# Nanobody mutants against an Aha1-like domain

The target was the Activator of Hsp90 ATPase homologue 1/2-like C-terminal domain-containing protein from Bacteroidota.

Target sequence: MTNNIGLTKDAGWQFGVRKTLPMKLETLWETFFSDRGLPYWNEGIDEDFSTFKEYSHIRTKWRHKDFTEDANLQIRFIPSKNKDKTTISFHVDKLKNESQREVAGKYWSKVIEDLKLLLET

Starting nanobody, numbered sequentially along the chain: QVQLQESGGGLVQPGGSLRLSCAASGFTSVLYRMSWVRQAPGEGREWVSTISLISGKIYYADSVKGRFTIARDNVKNTLYLLMDSLKSDDTAVYYCARQRIGNEEEEYWGQGTQVTVSS

Predicted complex (target, then binder):
């Protein structure tokens, strides 16, 4: 028998959350990576990005304060066809259990809401 | 227009202290590491300390560890180097530098500030 390696991380080991915001890619990216945006998302982030594609996405390790091990994080910025809106997307995997998935989901959903409020001011 | 400007250098006796400042202007991104680098007369540049703007992680050269402290004020966009227990070997021009995360060929340097330690 072979285990089905790659059999779903969706079984409680990963999640994704995204939101479309009414702003151009450059504005959202530059606010996110500014001193104004940084405090909303930087806790637990490994600055040694395994992937960095400017104005597109990053991949790195992330650890919530309640975790004992790192998770994987991707942050992606997707402009609309008209370029008048941009979707910010957070995807986390390598979570150990459903409880960590719920914690990560709440955490990154709050980041999105706080960024929305920041951008509206 | 990106600028880095150091200040706070001067003449001090051995065992004394100085605080260097590096004011940054024209930078809006946190995708940088900031460093202090020094150059003594007739010598190459020597790395002193680095702080990452994203994580806040701090690194020191062995020659200054325990005596120097790097810090930043993100509101003023200013980098500091608190130098304690100064020795004559610390005499140098001290430079502030920024290096872009994701593109380390993009770097910026200040003009330097002189620190002289002598009795």
């Amino acid at each position: 028998m072979t285990n089905n390696i790659g059999l779903t991380k969706d079984a409680g080991w990963q999640f994704g959350v995204r939101k479309t915001l009414p702003m151009k890619l450059e504005t959202l990216w530059e606010t996110f990576f500014s001193d104004r945006g940084l405090p909303y998302w930087n806790e637990g982030i490994d600055e040694d990005f395994s992937t960095f594609k400017e104005y597109s996405h990053i991949r790195t390790k992330w650890r919530h304060k309640d975790f004992t091990e790192d998770a994987n994080l991707q942050i992606r910025f997707i402009p609309s066809k008209n370029k008048d809106k941009t979707t910010i997307s957070f995807h986390v995997d390598k979570l150990k259990n459903e409880s960590q998935r719920e914690v990560a989901g709440k955490y990154w959903s709050k980041v999105i809401e706080d960024l929305k409020l920041l951008l509206e001011t | 227009q990106v600028q880095l400007q150091e200040s706070g250098g001067g003449l001090v006796q051995p065992g004394g202290s100085l605080r260097l400042s590096c004011a940054a202007s024209g930078f809006t991104s946190v995708l940088y590491r900031m460093s202090w680098v020094r150059q003594a007369p007739g010598e190459g540049r020597e790395w002193v300390s680095t702080i990452s703007l994203i994580s806040g992680k701090i690194y020191y050269a062995d020659s200054v560890k325990g005596r120097f402290t790097i810090a930043r004020d993100n509101v003023k966009n200013t980098l500091y180097l608190l130098m304690d227990s100064l020795k004559s070997d610390d005499t140098a021009v001290y430079y502030c530098a920024r290096q872009r995360i994701g593109n380390e060929e993009e770097e910026y340097w200040g003009q330097g500030t002189q620190v002289t330690v002598s009795s």

All structures and outcomes here were predicted by a model, and none was measured.

## 1. T28L+S29W

In the starting design, the first reference, CDR1 residue T28 grazed target F33, S34 and D35, while binder S29 grazed only F33. The mutant ranked far lower and had no reliable pose. The larger side chains may have crowded this edge of the interface.

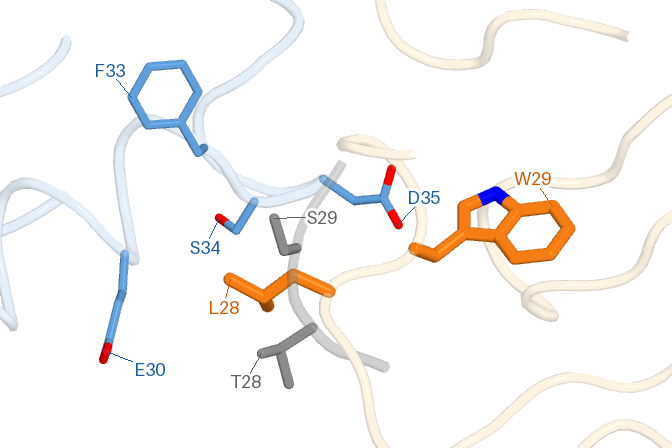
T28L+S29W overlaid on the reference pose near target F33, S34 and D35, with old side chains gray, new ones orange and target residues blue. The close-ups each come from a single predicted structure, whose polar contacts are dashed; the text follows the consensus of the predictions, so the two can differ.

## 2. V30F+I58K

Binder V30 lay against target F33, S34, D35 and L38, with a backbone-to-backbone hydrogen bond to F33; I58 in CDR2 had no lasting contact. Predicted binding was much weaker. No placement was dependable, possibly because a rigid ring did not fit the space valine occupied.

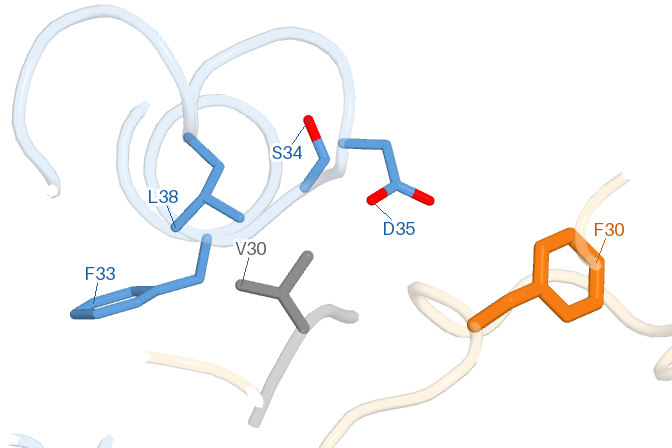
V30F overlaid on the reference pose, with target F33, S34, D35 and L38.

## 3. S29A+L31I

In CDR1, S29 brushed target F33, and L31 nestled among target F33, F49 and F52. These modest mutations brought a large predicted loss and an uncertain pose. The aromatic cluster may favor leucine's shape over a beta-branched isomer, although the alanine could also have altered the loop.

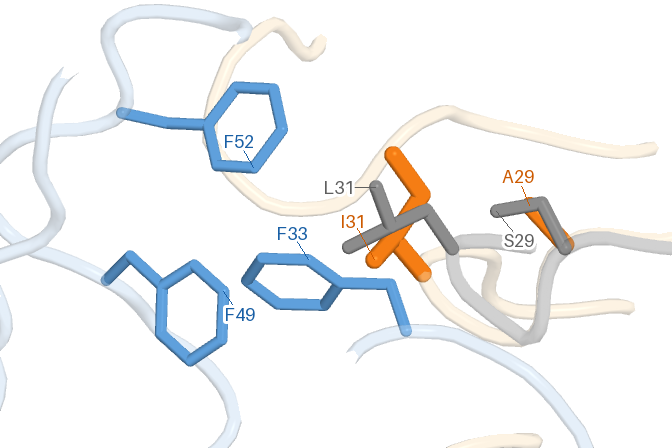
S29A+L31I beside target F33, F49 and F52.

## 4. V30Y+L53W

Binder V30 rested on target F33, S34, D35 and L38, while L53 in CDR2 just reached L38. The mutant underperformed badly in silico. The model could not settle on a complex, as in mutant 2, again suggesting that binder position 30 had little room for a ring.

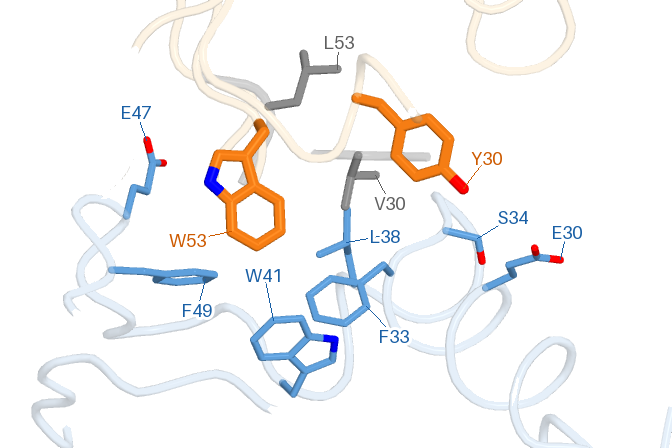
V30Y+L53W with target F33, S34, L38 and W41.

## 5. S52D+R100Q

S52 in CDR2 touched target E47, and R100 in CDR3 formed a salt bridge with target E54. The pair ranked far below the reference, without a trustworthy pose. Repulsion between the new aspartate and target E47 and D48 was a plausible cause, though the arginine's charge was also gone.

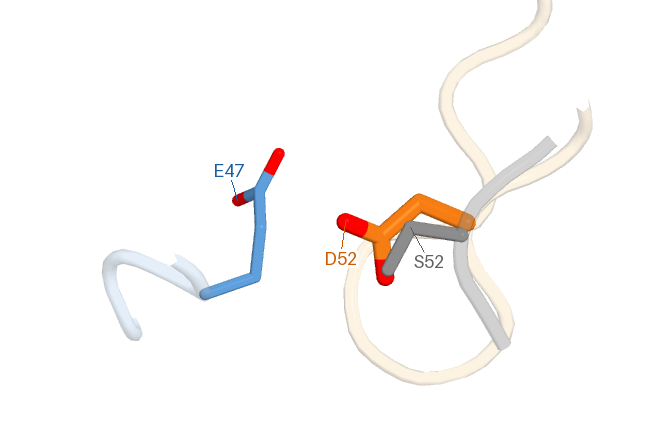
S52D next to target E47.

## 6. S55K+G102M

S55 in CDR2 hydrogen-bonded to target E47, and G102 in CDR3 skimmed target F52. Predicted binding weakened sharply, and the pose was unresolved. Despite its complementary charge, lysine may have been a poor substitute for a short hydroxyl side chain; methionine's effect could not be separated.

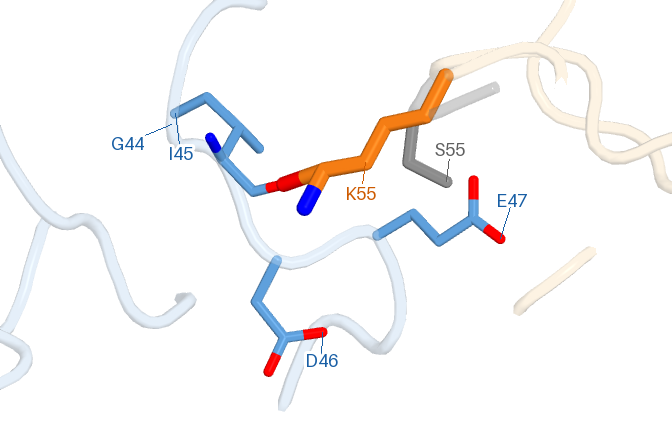
S55K alongside target G44, I45, D46 and E47.

## 7. R33Y+G102F

R33 in CDR1 made salt bridges with target E47 and D48, while binder G102 scarcely met target F52. The result was a predicted loss. Binder F102 leaned on target F49 and F52, but Y33 only brushed target E47, and binder I101 lost target F49. The missing salt bridges probably outweighed the added packing.

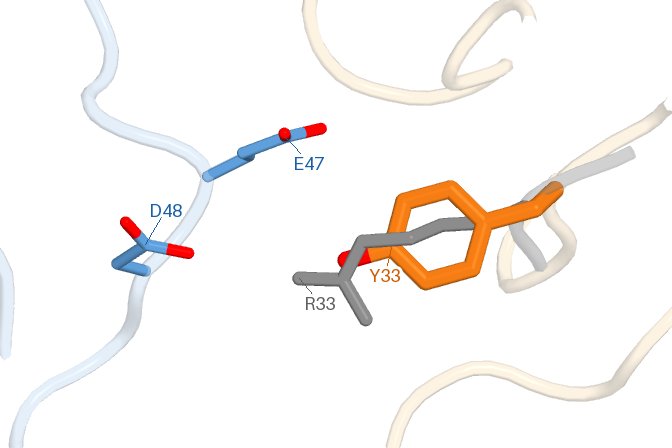
R33Y with target E47 and D48.

## 8. R100S+I101L

In CDR3, R100 paired with target E54, and I101 sat against target F49. This mutant ranked much lower and could not be placed reliably. Serine may have offered too little surface, or leucine may have fitted the target's ring less well than isoleucine.

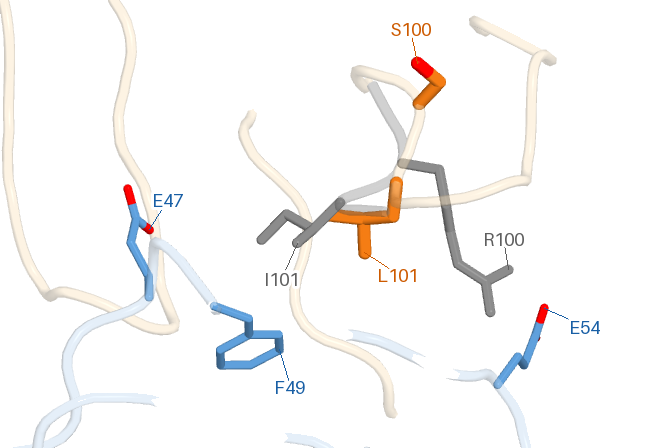
R100S+I101L overlaid on the reference pose, with target E47, F49 and E54.

## 9. L31R+L53D

Binder L31 contacted target F33, F49 and F52, and binder L53 lightly touched target L38. The predicted loss was large, so the starting design remained the reference. No clear pose emerged. Putting charges against these nonpolar residues likely carried a cost in shedding water.

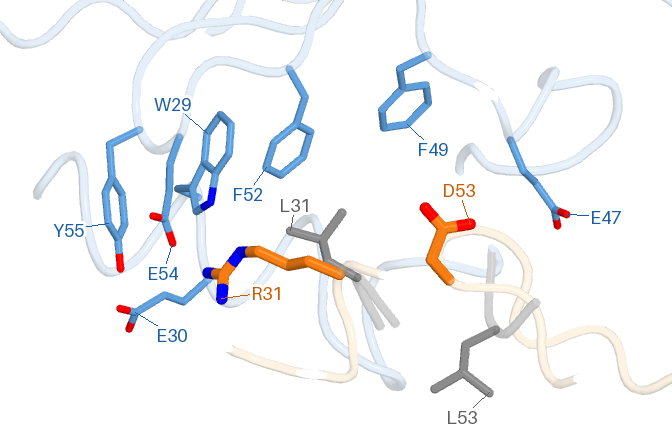
L31R+L53D with target E47, F49, F52 and E54.

## 10. S55T+E107D

Binder S55 hydrogen-bonded to target E47, whereas E107 in CDR3 had no steady partner. The mutant outperformed the starting design in silico and became the reference.

T55 kept the hydrogen bond and also packed against target E47, while D107 stayed out of contact. Elsewhere, binder N74 met target D35, and binder R100 met target F52. Threonine's extra methyl may have improved the fit, but neither mutation was tested alone.

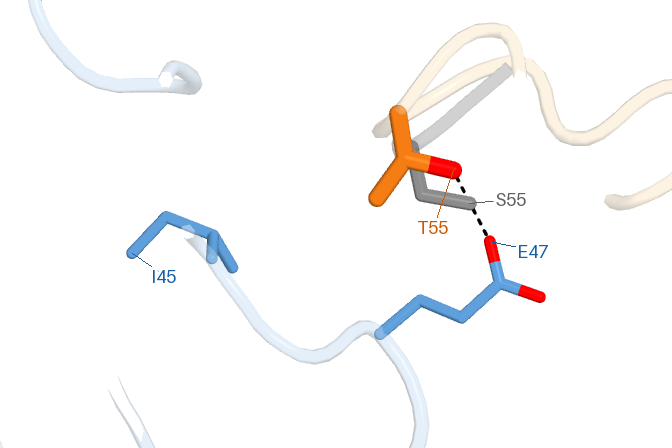
S55T near target I45 and E47.

## 11. I54L+T55H

In CDR2, I54 lay against target W41, E47 and F49, its backbone hydrogen-bonded to target N42, and T55 bonded to target E47. Predicted binding was weaker, and neither mutation was kept.

L54 preserved the isoleucine's contacts and added target L38. H55 touched target N42, I45 and E47 and hydrogen-bonded to N42 and the I45 backbone, but no longer to E47. That bond may have mattered more than the new contacts.

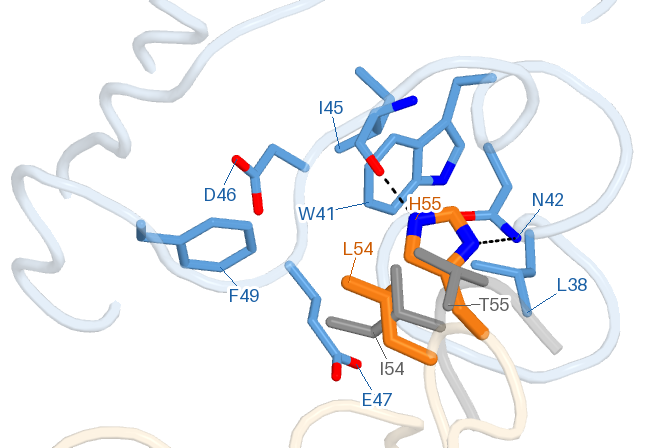
I54L+T55H among target L38, W41, N42, I45, E47 and F49.

## 12. R100F+E106Y

Binder R100 rested on target F52 and formed a salt bridge with target E54; E106 in CDR3 made no persistent contact. The mutant ranked higher, and both mutations entered the reference.

F100 retained the contact with target F52 without the salt bridge, and Y106 found no steady partner. Aromatic packing may have suited this spot better than an ion pair, although removing a negative charge opposite an acidic site could also have helped.

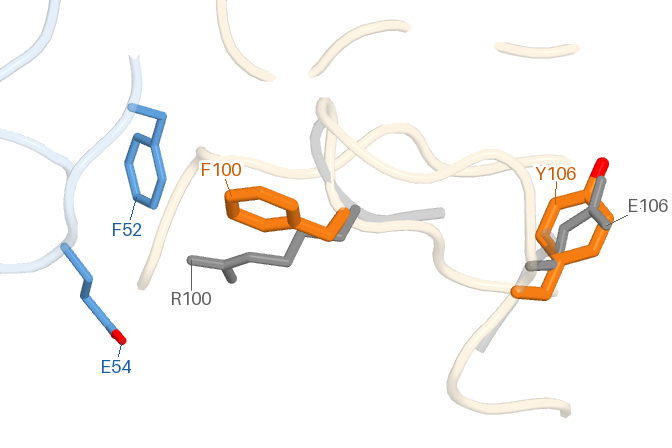
R100F+E106Y with target F52 and E54.

## 13. V30M+I54F

Binder V30 covered target F33, S34, D35 and L38. In this reference, binder I54 touched target F49 and bonded through its backbone to target N42. Predicted binding was essentially unchanged, and the reference stood.

Both positions kept their backbone hydrogen bonds. F54 spread across target L38, W41, N42, I45, E47 and F49, and binder I101 reached target E47. However, M30 stopped packing against target F33, and binder R72 and N74 lost target D35. Gains and losses may have cancelled.

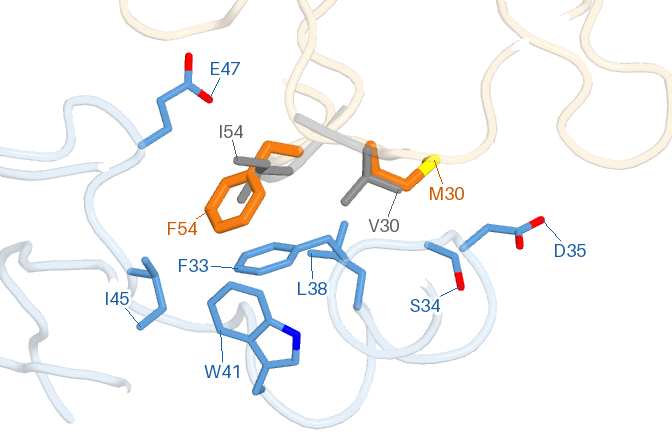
V30M+I54F with target F33, D35, L38, W41, I45 and E47.

## 14. T55S+Q99R

Binder T55 packed against and hydrogen-bonded to target E47, while Q99 in CDR3 had no stable contact. The mutant ranked about level with the reference and was not adopted. S55 bonded to target E47 through both side chain and backbone, and R99 remained unengaged. This suggested that the hydroxyl mattered more than threonine's methyl.

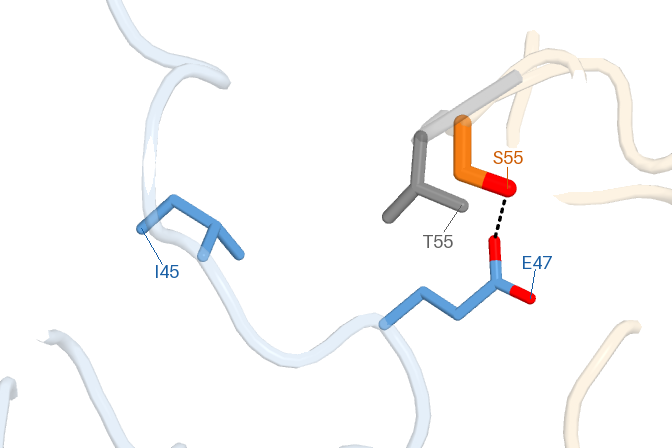
T55S beside target I45 and E47.

## 15. S52R+G102L

In the reference, binder S52 hydrogen-bonded to target E47, and binder G102 had no consistent contact. The pair gave a predicted gain and was carried forward.

R52 lay along target E47 and formed a salt bridge with target D48, while L102 covered target D48, F49 and F52. Binder I54 also gained target L38, and binder T55 added a backbone hydrogen bond to target E47. Charge pairing and fuller coverage of the aromatic patch could each have contributed.

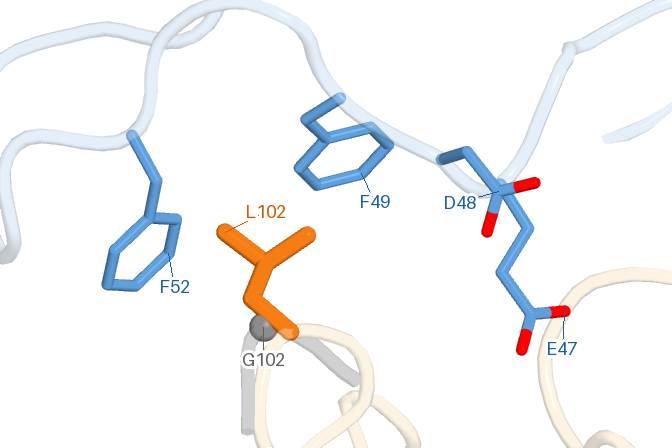
G102L with target E47, D48, F49 and F52.

## 16. T28E+I54Y

Binder T28 made glancing contact with target F33, S34 and D35. Binder I54 fitted against target L38, W41, E47 and F49, with its backbone bonded to N42. The mutant underperformed by a wide margin in silico and was dropped.

E28 formed a salt bridge with target R36 and a backbone hydrogen bond to target E30. Y54 hydrogen-bonded to target N42 but left W41. Binder S29, Y32 and K57 gained polar contacts, while binder V30 lost its packing on target F33, S34 and D35. The nanobody appeared to have shifted, trading a close CDR1 fit for less useful polar pairs.

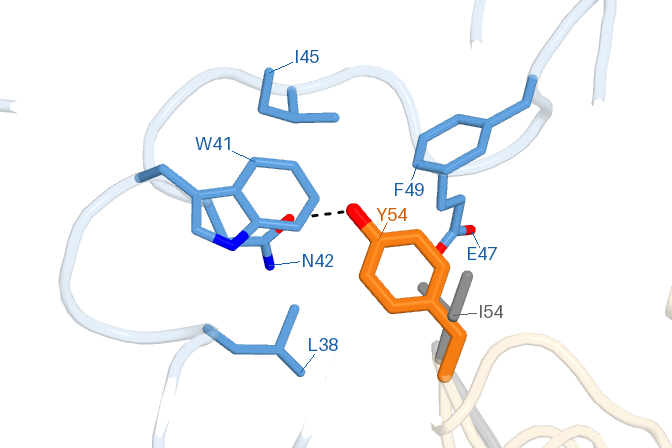
I54Y with target L38, W41, N42, E47 and F49, the reference binder overlaid on the mutant's pose.

## 17. I54H+I101N

Binder I54 contacted target L38, W41, N42, E47 and F49, and binder I101 rested on target E47 and F49. Predicted binding was far weaker, leaving the reference in place. No credible pose was found, probably because two hydrophobic side chains around target F49 had turned polar.

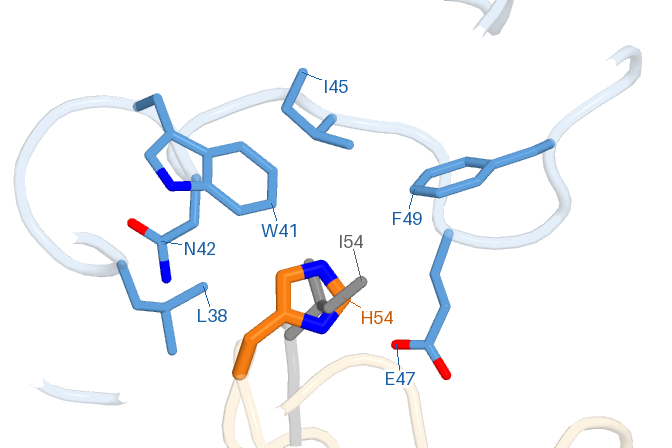
I54H overlaid on the reference pose, with target L38, W41, N42, E47 and F49.

## The final design and what the predictions favored

Mutant 15 was the best overall and ranked far higher than the start. It carried S52R+S55T+R100F+G102L+E106Y+E107D.

Final sequence: QVQLQESGGGLVQPGGSLRLSCAASGFTSVLYRMSWVRQAPGEGREWVSTIRLITGKIYYADSVKGRFTIARDNVKNTLYLLMDSLKSDDTAVYYCARQFILNEEYDYWGQGTQVTVSS

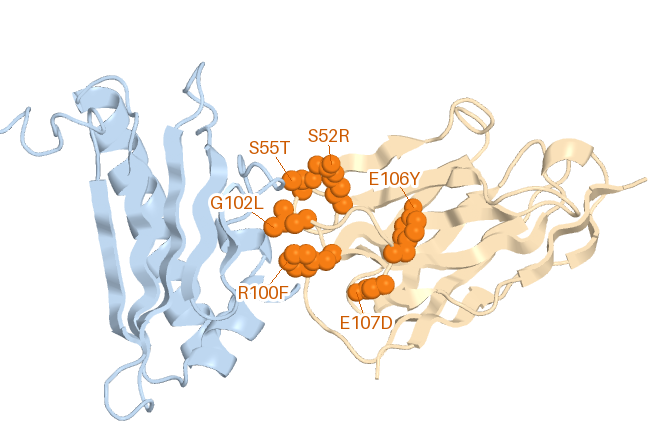
The final complex, with the target pale blue, the binder pale orange and side chains that differ from the start as orange spheres.

The predictions favored hydrophobic cover for target F33, F49 and F52, supplied by binder L31, F100, I101 and L102. Binder V30 and I54 extended the packing toward target L38, each with a backbone hydrogen bond. Methionine at 30 and phenylalanine at 54 were tolerated together.

At the target's acidic loop, they favored arginines at binder positions 33 and 52 to pair with target D48, and a small hydroxyl side chain at 55 to bond with target E47. Framework R72 and N74 engaged target D35. Binder Y106 and D107 had no contacts to explain any benefit.

Because mutations came in pairs, the warnings were tentative. The predictions argued against aromatic rings at binder position 30, replacing L31 or R33, an acid at 52, polar rings at 54, large side chains at 55, and polar, uncharged residues at 100 or 101.